Student: What are the target and the starting design, and how do they fit together?

The target, a bacterial spore coat protein U/FanG domain-containing protein: MKKLLIANLCVAGLLSSAAWAGDTATVTVSATVVGTCQFNSNGTVGFTLDPSVGGNVTGTVSNPEFWCTKNASWTITDDLGLNEAGTQRNMKNAGTDLIPYSFGYTSTGTGEGKSTPITMNIAASVAEADYIDKPAGSYSDTVTLTIAP

The starting minibinder, 93 residues long: SKAKITIVATIKMNEKEMADYFKALGKEVGVDLEPYFKNPTKKNLKKLRKIMKKHPKKRQELILVLKIQLEITPKKDKKLRKIIKKLLKALTQ

The two are predicted to dock like this:
Amino acid sequence: MKKLLIANLCVAGLLSSAAWAGDTATVTVSATVVGTCQFNSNGTVGFTLDPSVGGNVTGTVSNPEFWCTKNASWTITDDLGLNEAGTQRNMKNAGTDLIPYSFGYTSTGTGEGKSTPITMNIAASVAEADYIDKPAGSYSDTVTLTIAP
Amino acid sequence: SKAKITIVATIKMNEKEMADYFKALGKEVGVDLEPYFKNPTKKNLKKLRKIMKKHPKKRQELILVLKIQLEITPKKDKKLRKIIKKLLKALTQ
């Protein structure tokens, strides 16, 4: 009788603990967000060069847009264009005439997520001395940008 | 991921120099383009648009050259400005 009453209290306590505590399991869920960057658009730089006006000329820029994963560090690099002489960028006509130009941009930063694209801040210029005695016509170059996290 | 920046400078051209520019561009795309500058009829402009769709980089360069040239062509030069506007309209549609 005394051992059975104590056993019933322990069993009732064990049953009560099992019934009231309930059983739970945990599921570990994990995910990885890949740091990635992508350009959404190309860009353009136009120089209007009029030797009868003269002066240094700032390019008119249509900037590319890009996105990077939020908080990912990004770096933009480039190839100096198609007509470089050492580190000097040049535009070239259909012949052999060159117009040197400067080209700069912010090359590092932090992504804001795909829904919040970033616009580049390209700045480009041509000095008066570099175009003033050049033949009339069209001069061109292509700069290839690469973005990576 | 990569992007291309098309860079164009135009030193002011007269009508002959514009025709020469179209001739030079024609050599690069494999089709004489000078007639489309000299005679920008509706039919010719449709042909030009079709040709330049096959050459998207050169199409973009041409659009930039024409925009710059329009900017620096005096308002009194109505014939040249009208030709440039017709070409731009055809290329940007």

Tutor: All structures and binding effects here are computed predictions, not laboratory measurements. The binder's first strand lies between two target strands, hydrogen-bonding to both backbones. Its A3, I5, I7, A9 and I11 face a largely hydrophobic groove, while its fourth helix rests across the neighbouring target surface.

Student: We compare each step with the template, the best design so far. What about I5->V? Binder I5 touches target residues including P64, F103, I122 and L145.

Tutor: Predicted affinity is about the same, so the template stays. Valine loses target P64 and I122 but keeps F103 and L145, which apparently suffices.

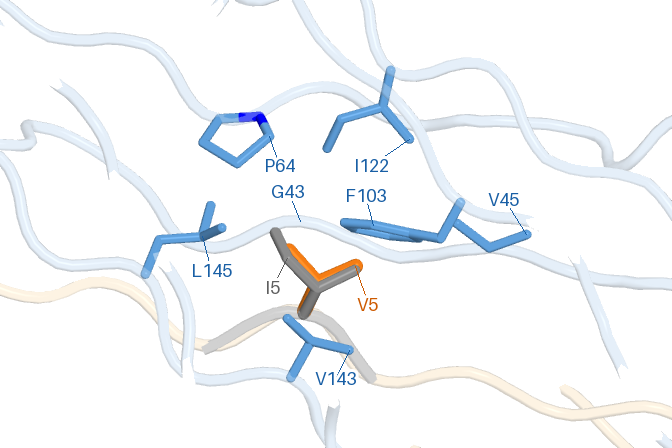
I5->V near target P64, F103 and I122, with the old side chain gray, the new one orange and target residues blue. Only one of the repeated predictions is pictured each time, with dashes for its possible hydrogen bonds; a bond that most other predictions lack is treated as absent in the text.

Student: And L64->T, where the helix leucine rests against target T44?

Tutor: Predicted binding is far weaker. Threonine makes no steady target contact, and this shorter, polar, beta-branched residue may also support the helix less well.

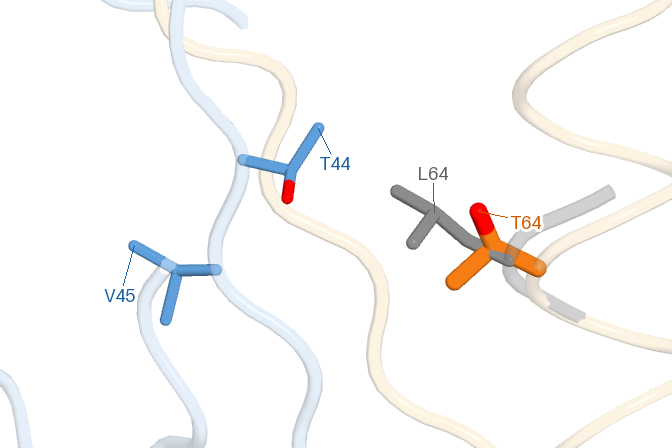
L64->T beside target T44 and V45.

Student: What does I5->Q/A9->I do? Both sit in the groove, with A9 against target F47, L49 and M91.

Tutor: It is far inferior by the score, and the pose changes. The strand slips by two residues: Q5 pairs with target L145, and I9 with target D141. Burying a polar glutamine or crowding the alanine site could each explain the shift.

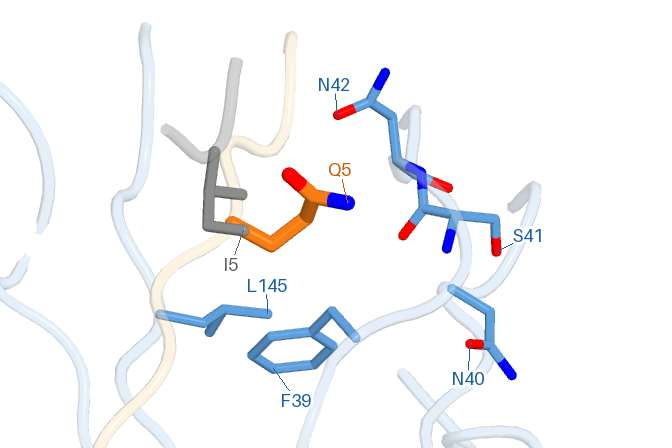
I5->Q near target F39, S41 and N42, with the old binder laid onto the new pose.

Student: How about I7->V/I68->W? I7 sits among target V45, F47, M91, Y101, F103 and V143, and I68 covers target G46, F47 and T48.

Tutor: Predicted affinity is much lower. V7 loses target F47, F103 and V143, while W68 trades target F47 for T60. Binder E71 also loses its hydrogen bond to target T48, though binder K12 gains a salt bridge to target D50. An underfilled pocket, the bulky tryptophan or both may be responsible.

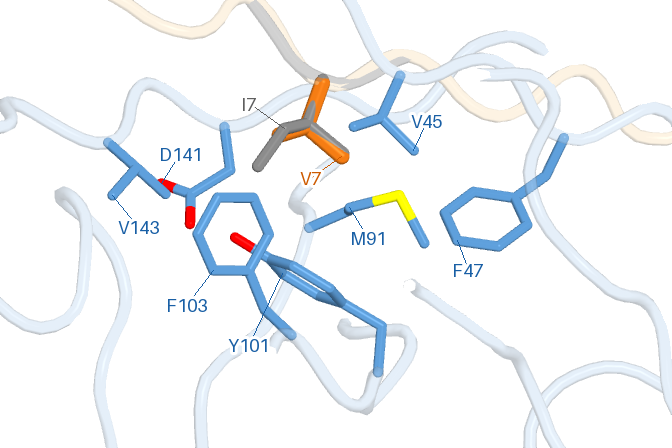
I7->V among target F47, Y101, F103 and V143.

Student: And I68->V alone, over that same patch?

Tutor: Predicted binding is weaker, so the starting design remains the template. Valine reaches only target T48, suggesting that it is too short to cover the patch.

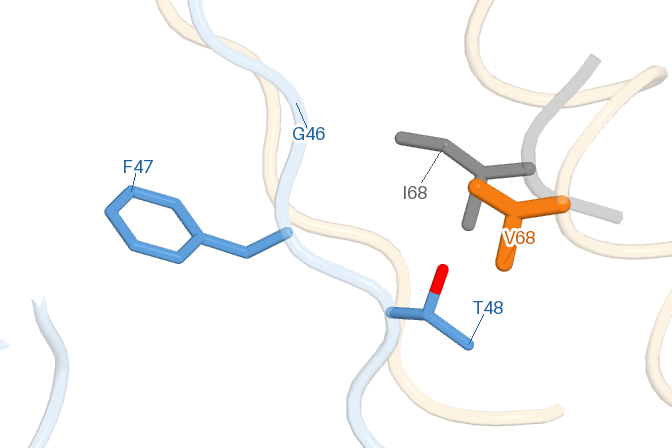
I68->V beside target G46, F47 and T48.

Student: What happens with T10->A? The threonine's backbone pairs with target F47 and L49.

Tutor: Predicted affinity is higher, and this becomes the template. Alanine keeps both pairings, and binder I11 loses its contact with target P135, so the contacts don't explain the gain.

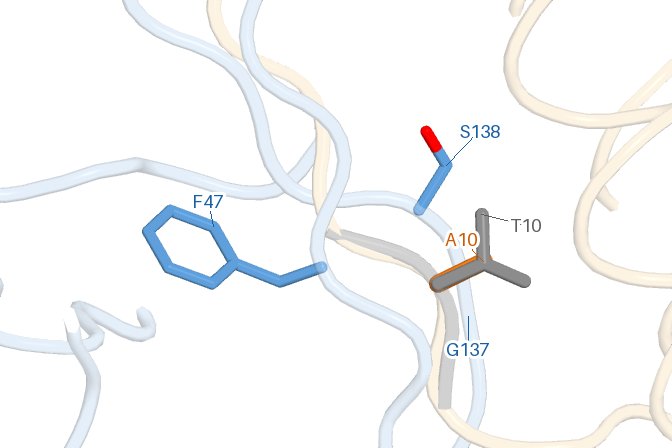
T10->A near target F47, G137 and S138.

Student: And V65->T, where the helix valine only grazes target S138?

Tutor: It is superior by the score and carries forward. Threonine has a similar shape but adds a hydroxyl, and it hydrogen-bonds to target S138, probably suiting this polar spot better. Binder E61 also gains a hydrogen bond to target S140, and binder E17 meets target A136.

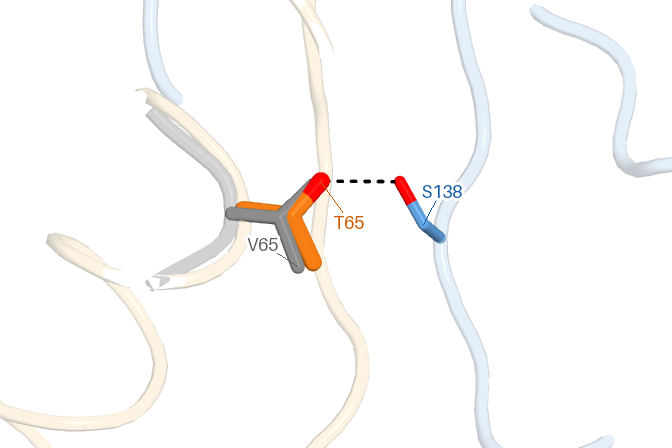
V65->T beside target S138.

Student: What about I11->V? At the strand's end, I11 touches target L49, P51, I99, K134, A136 and Y139.

Tutor: Predicted binding is essentially unchanged, and the template keeps I11. Valine gives up target I99 and K134 but holds the rest, so this end of the groove seems to tolerate a smaller branched residue.

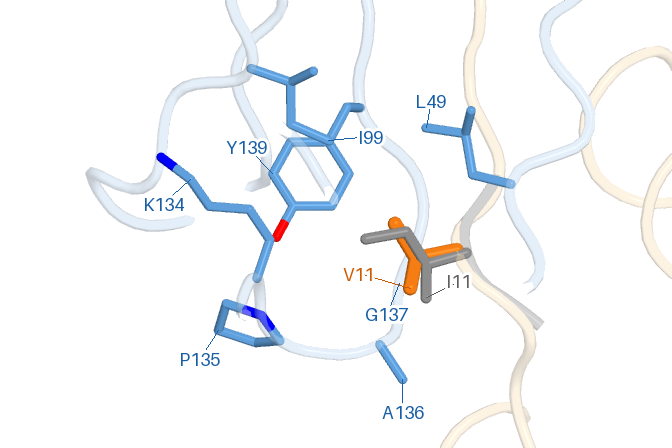
I11->V among target L49, I99, K134 and Y139.

Student: How does T6->S/M13->F fare? T6 pairs with the backbone of target G43 and V45, and M13, in a loop, lies against target A136 and G137.

Tutor: Predicted affinity is far lower. S6 keeps the pairing and F13 adds target S138, while binder I11 loses target I99. That hardly explains so large a drop. Serine's weaker strand preference or the rigid aromatic ring might contribute.

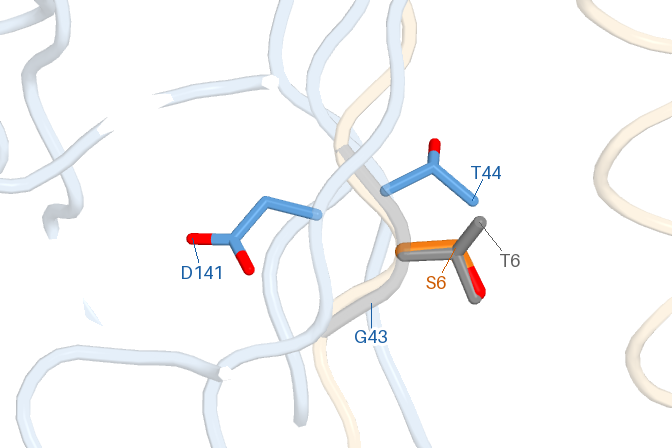
T6->S near target G43, T44 and D141.

Student: And I11->M/E71->K? I11 fills the groove's end, and E71 hydrogen-bonds to target T48.

Tutor: This pair is inferior by the score. M11 reaches target Y131 but loses P51, I99 and Y139, and K71 merely brushes target T48. Either a poorer fit in the groove or the missing hydrogen bond could matter.

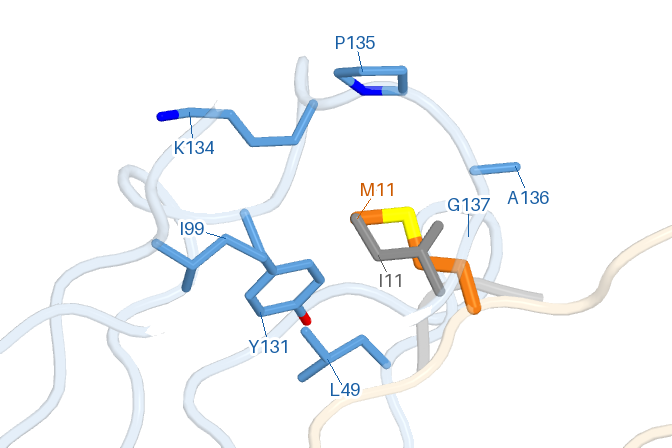
I11->M among target L49, I99, Y131 and K134.

Student: What of K57->I/I72->L, both on the fourth helix? K57 has no lasting target contact, and I72 touches target T48.

Tutor: Predicted binding is stronger, and both changes enter the template. L72 spans target T48 and D50, while I57 lightly touches target T142. Leucine's reach and helix preference may help, despite some lost contacts at binder I11 and K12, but neither change can be credited alone.

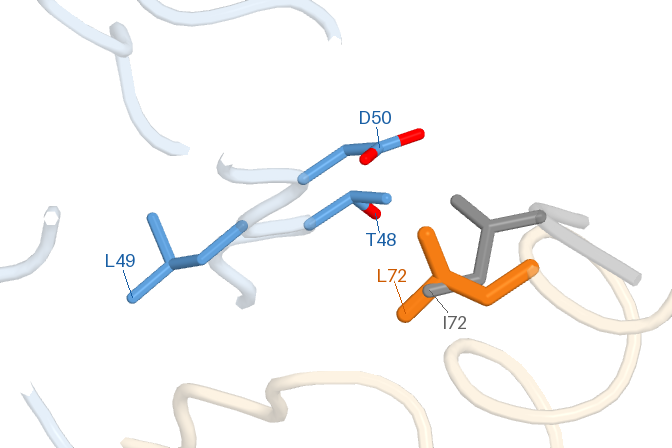
I72->L beside target T48, L49 and D50.

Student: And Y21->L/I68->L? Y21, on the first helix, rests on target S138, and I68 now touches target G46 and T48.

Tutor: They are about level with the template by the score and aren't kept. L21 scarcely reaches target S138, whereas L68 covers target G46, F47 and T48. Binder I11 regains contacts and binder E71 loses its hydrogen bond, so gains and losses may cancel.

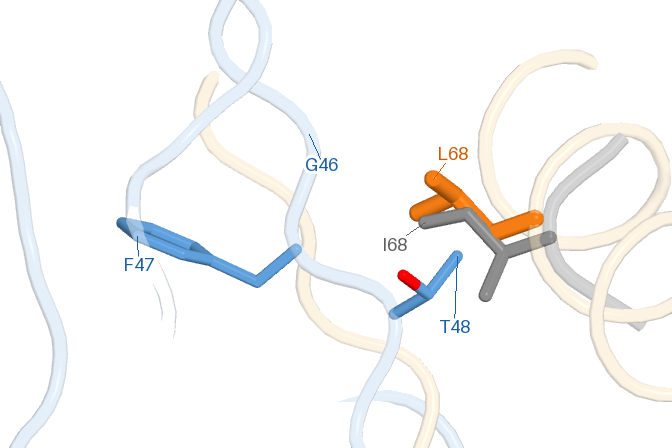
I68->L beside target G46, F47 and T48.

Student: What does I7->Y do in the pocket lined by target F47, M91, Y101 and F103?

Tutor: Predicted affinity holds about steady, and I7 stays. Tyrosine keeps the pocket contacts except target F47, while binder I5 loses target T44 and F103. The pocket seems to accept a ring without rewarding it.

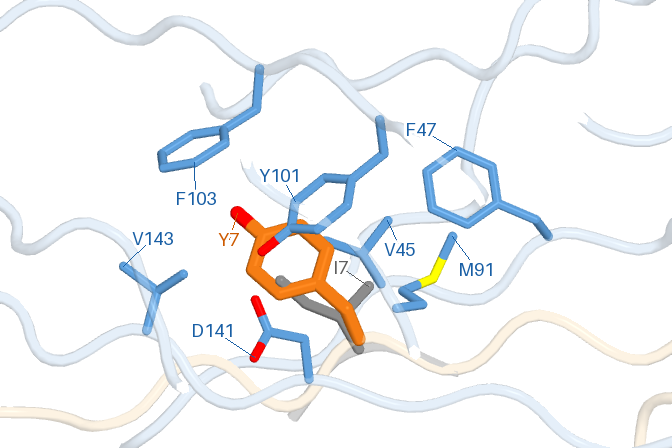
I7->Y among target F47, M91, Y101 and F103.

Student: And A9->Y, where the alanine faces target F47, L49 and M91?

Tutor: Predicted binding is much weaker. Tyrosine adds target I99, Y131 and Y139, but binder A10 loses its backbone bond to target L49, and binder I11 loses target P51 and K134. The ring probably pries the strand's end out of place.

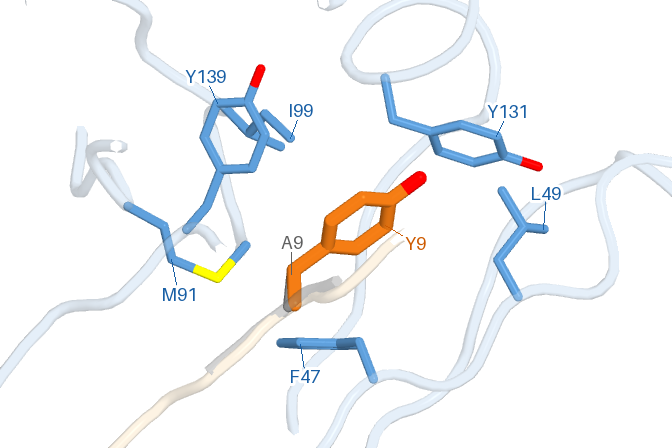
A9->Y among target F47, L49, M91 and Y131.

Student: How about K4->T/T6->I? Both make backbone bonds to the target, and K4 also touches target T142 and hydrogen-bonds to target T144.

Tutor: Predicted affinity is similar, so the template stands. The backbone bonds persist while the contacts with target T142 and T144 disappear, suggesting that the backbone matters most here. Both new residues also suit a strand.

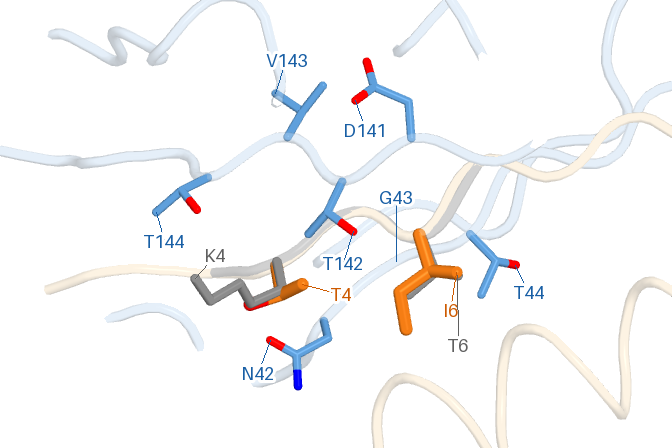
K4->T/T6->I near target N42, G43, T142 and T144.

Student: Which design is best overall?

Tutor: The one carrying T10->A/K57->I/V65->T/I72->L. Its predicted binding is far stronger than the starting design's, and its interface is modelled with confidence.

Its sequence: SKAKITIVAAIKMNEKEMADYFKALGKEVGVDLEPYFKNPTKKNLKKLRKIMKKHPIKRQELILTLKIQLELTPKKDKKLRKIIKKLLKALTQ

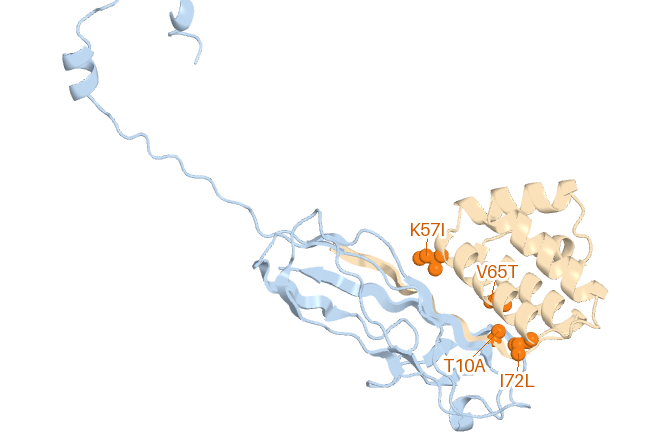
The whole final complex, with the target pale blue, the binder pale orange and side chains that differ from the start as orange spheres.

Student: So what does this target want from a binder?

Tutor: The predictions favor a strand paired along both edges, with hydrophobic side chains sized to the groove. On the binder, that means isoleucine or valine at 5 and 11, isoleucine or tyrosine at 7, and a small alanine at 9. Alanine is also preferred to threonine at 10.

On the binder's fourth helix, they favor leucine at 64 against target T44, threonine at 65 bonding to target S138, and isoleucine or perhaps leucine at 68. Binder L72, against target T48 and D50, is favored together with I57.

They argue against tyrosine at binder position 9, threonine at 64 and valine at 68. Glutamine at 5, serine at 6, valine at 7, isoleucine at 9, methionine at 11, phenylalanine at 13, tryptophan at 68 and lysine at 71 are suspect, though each appears only in a paired change. Overall, the predictions favor keeping the strand seated and in register over adding contacts with bulkier side chains.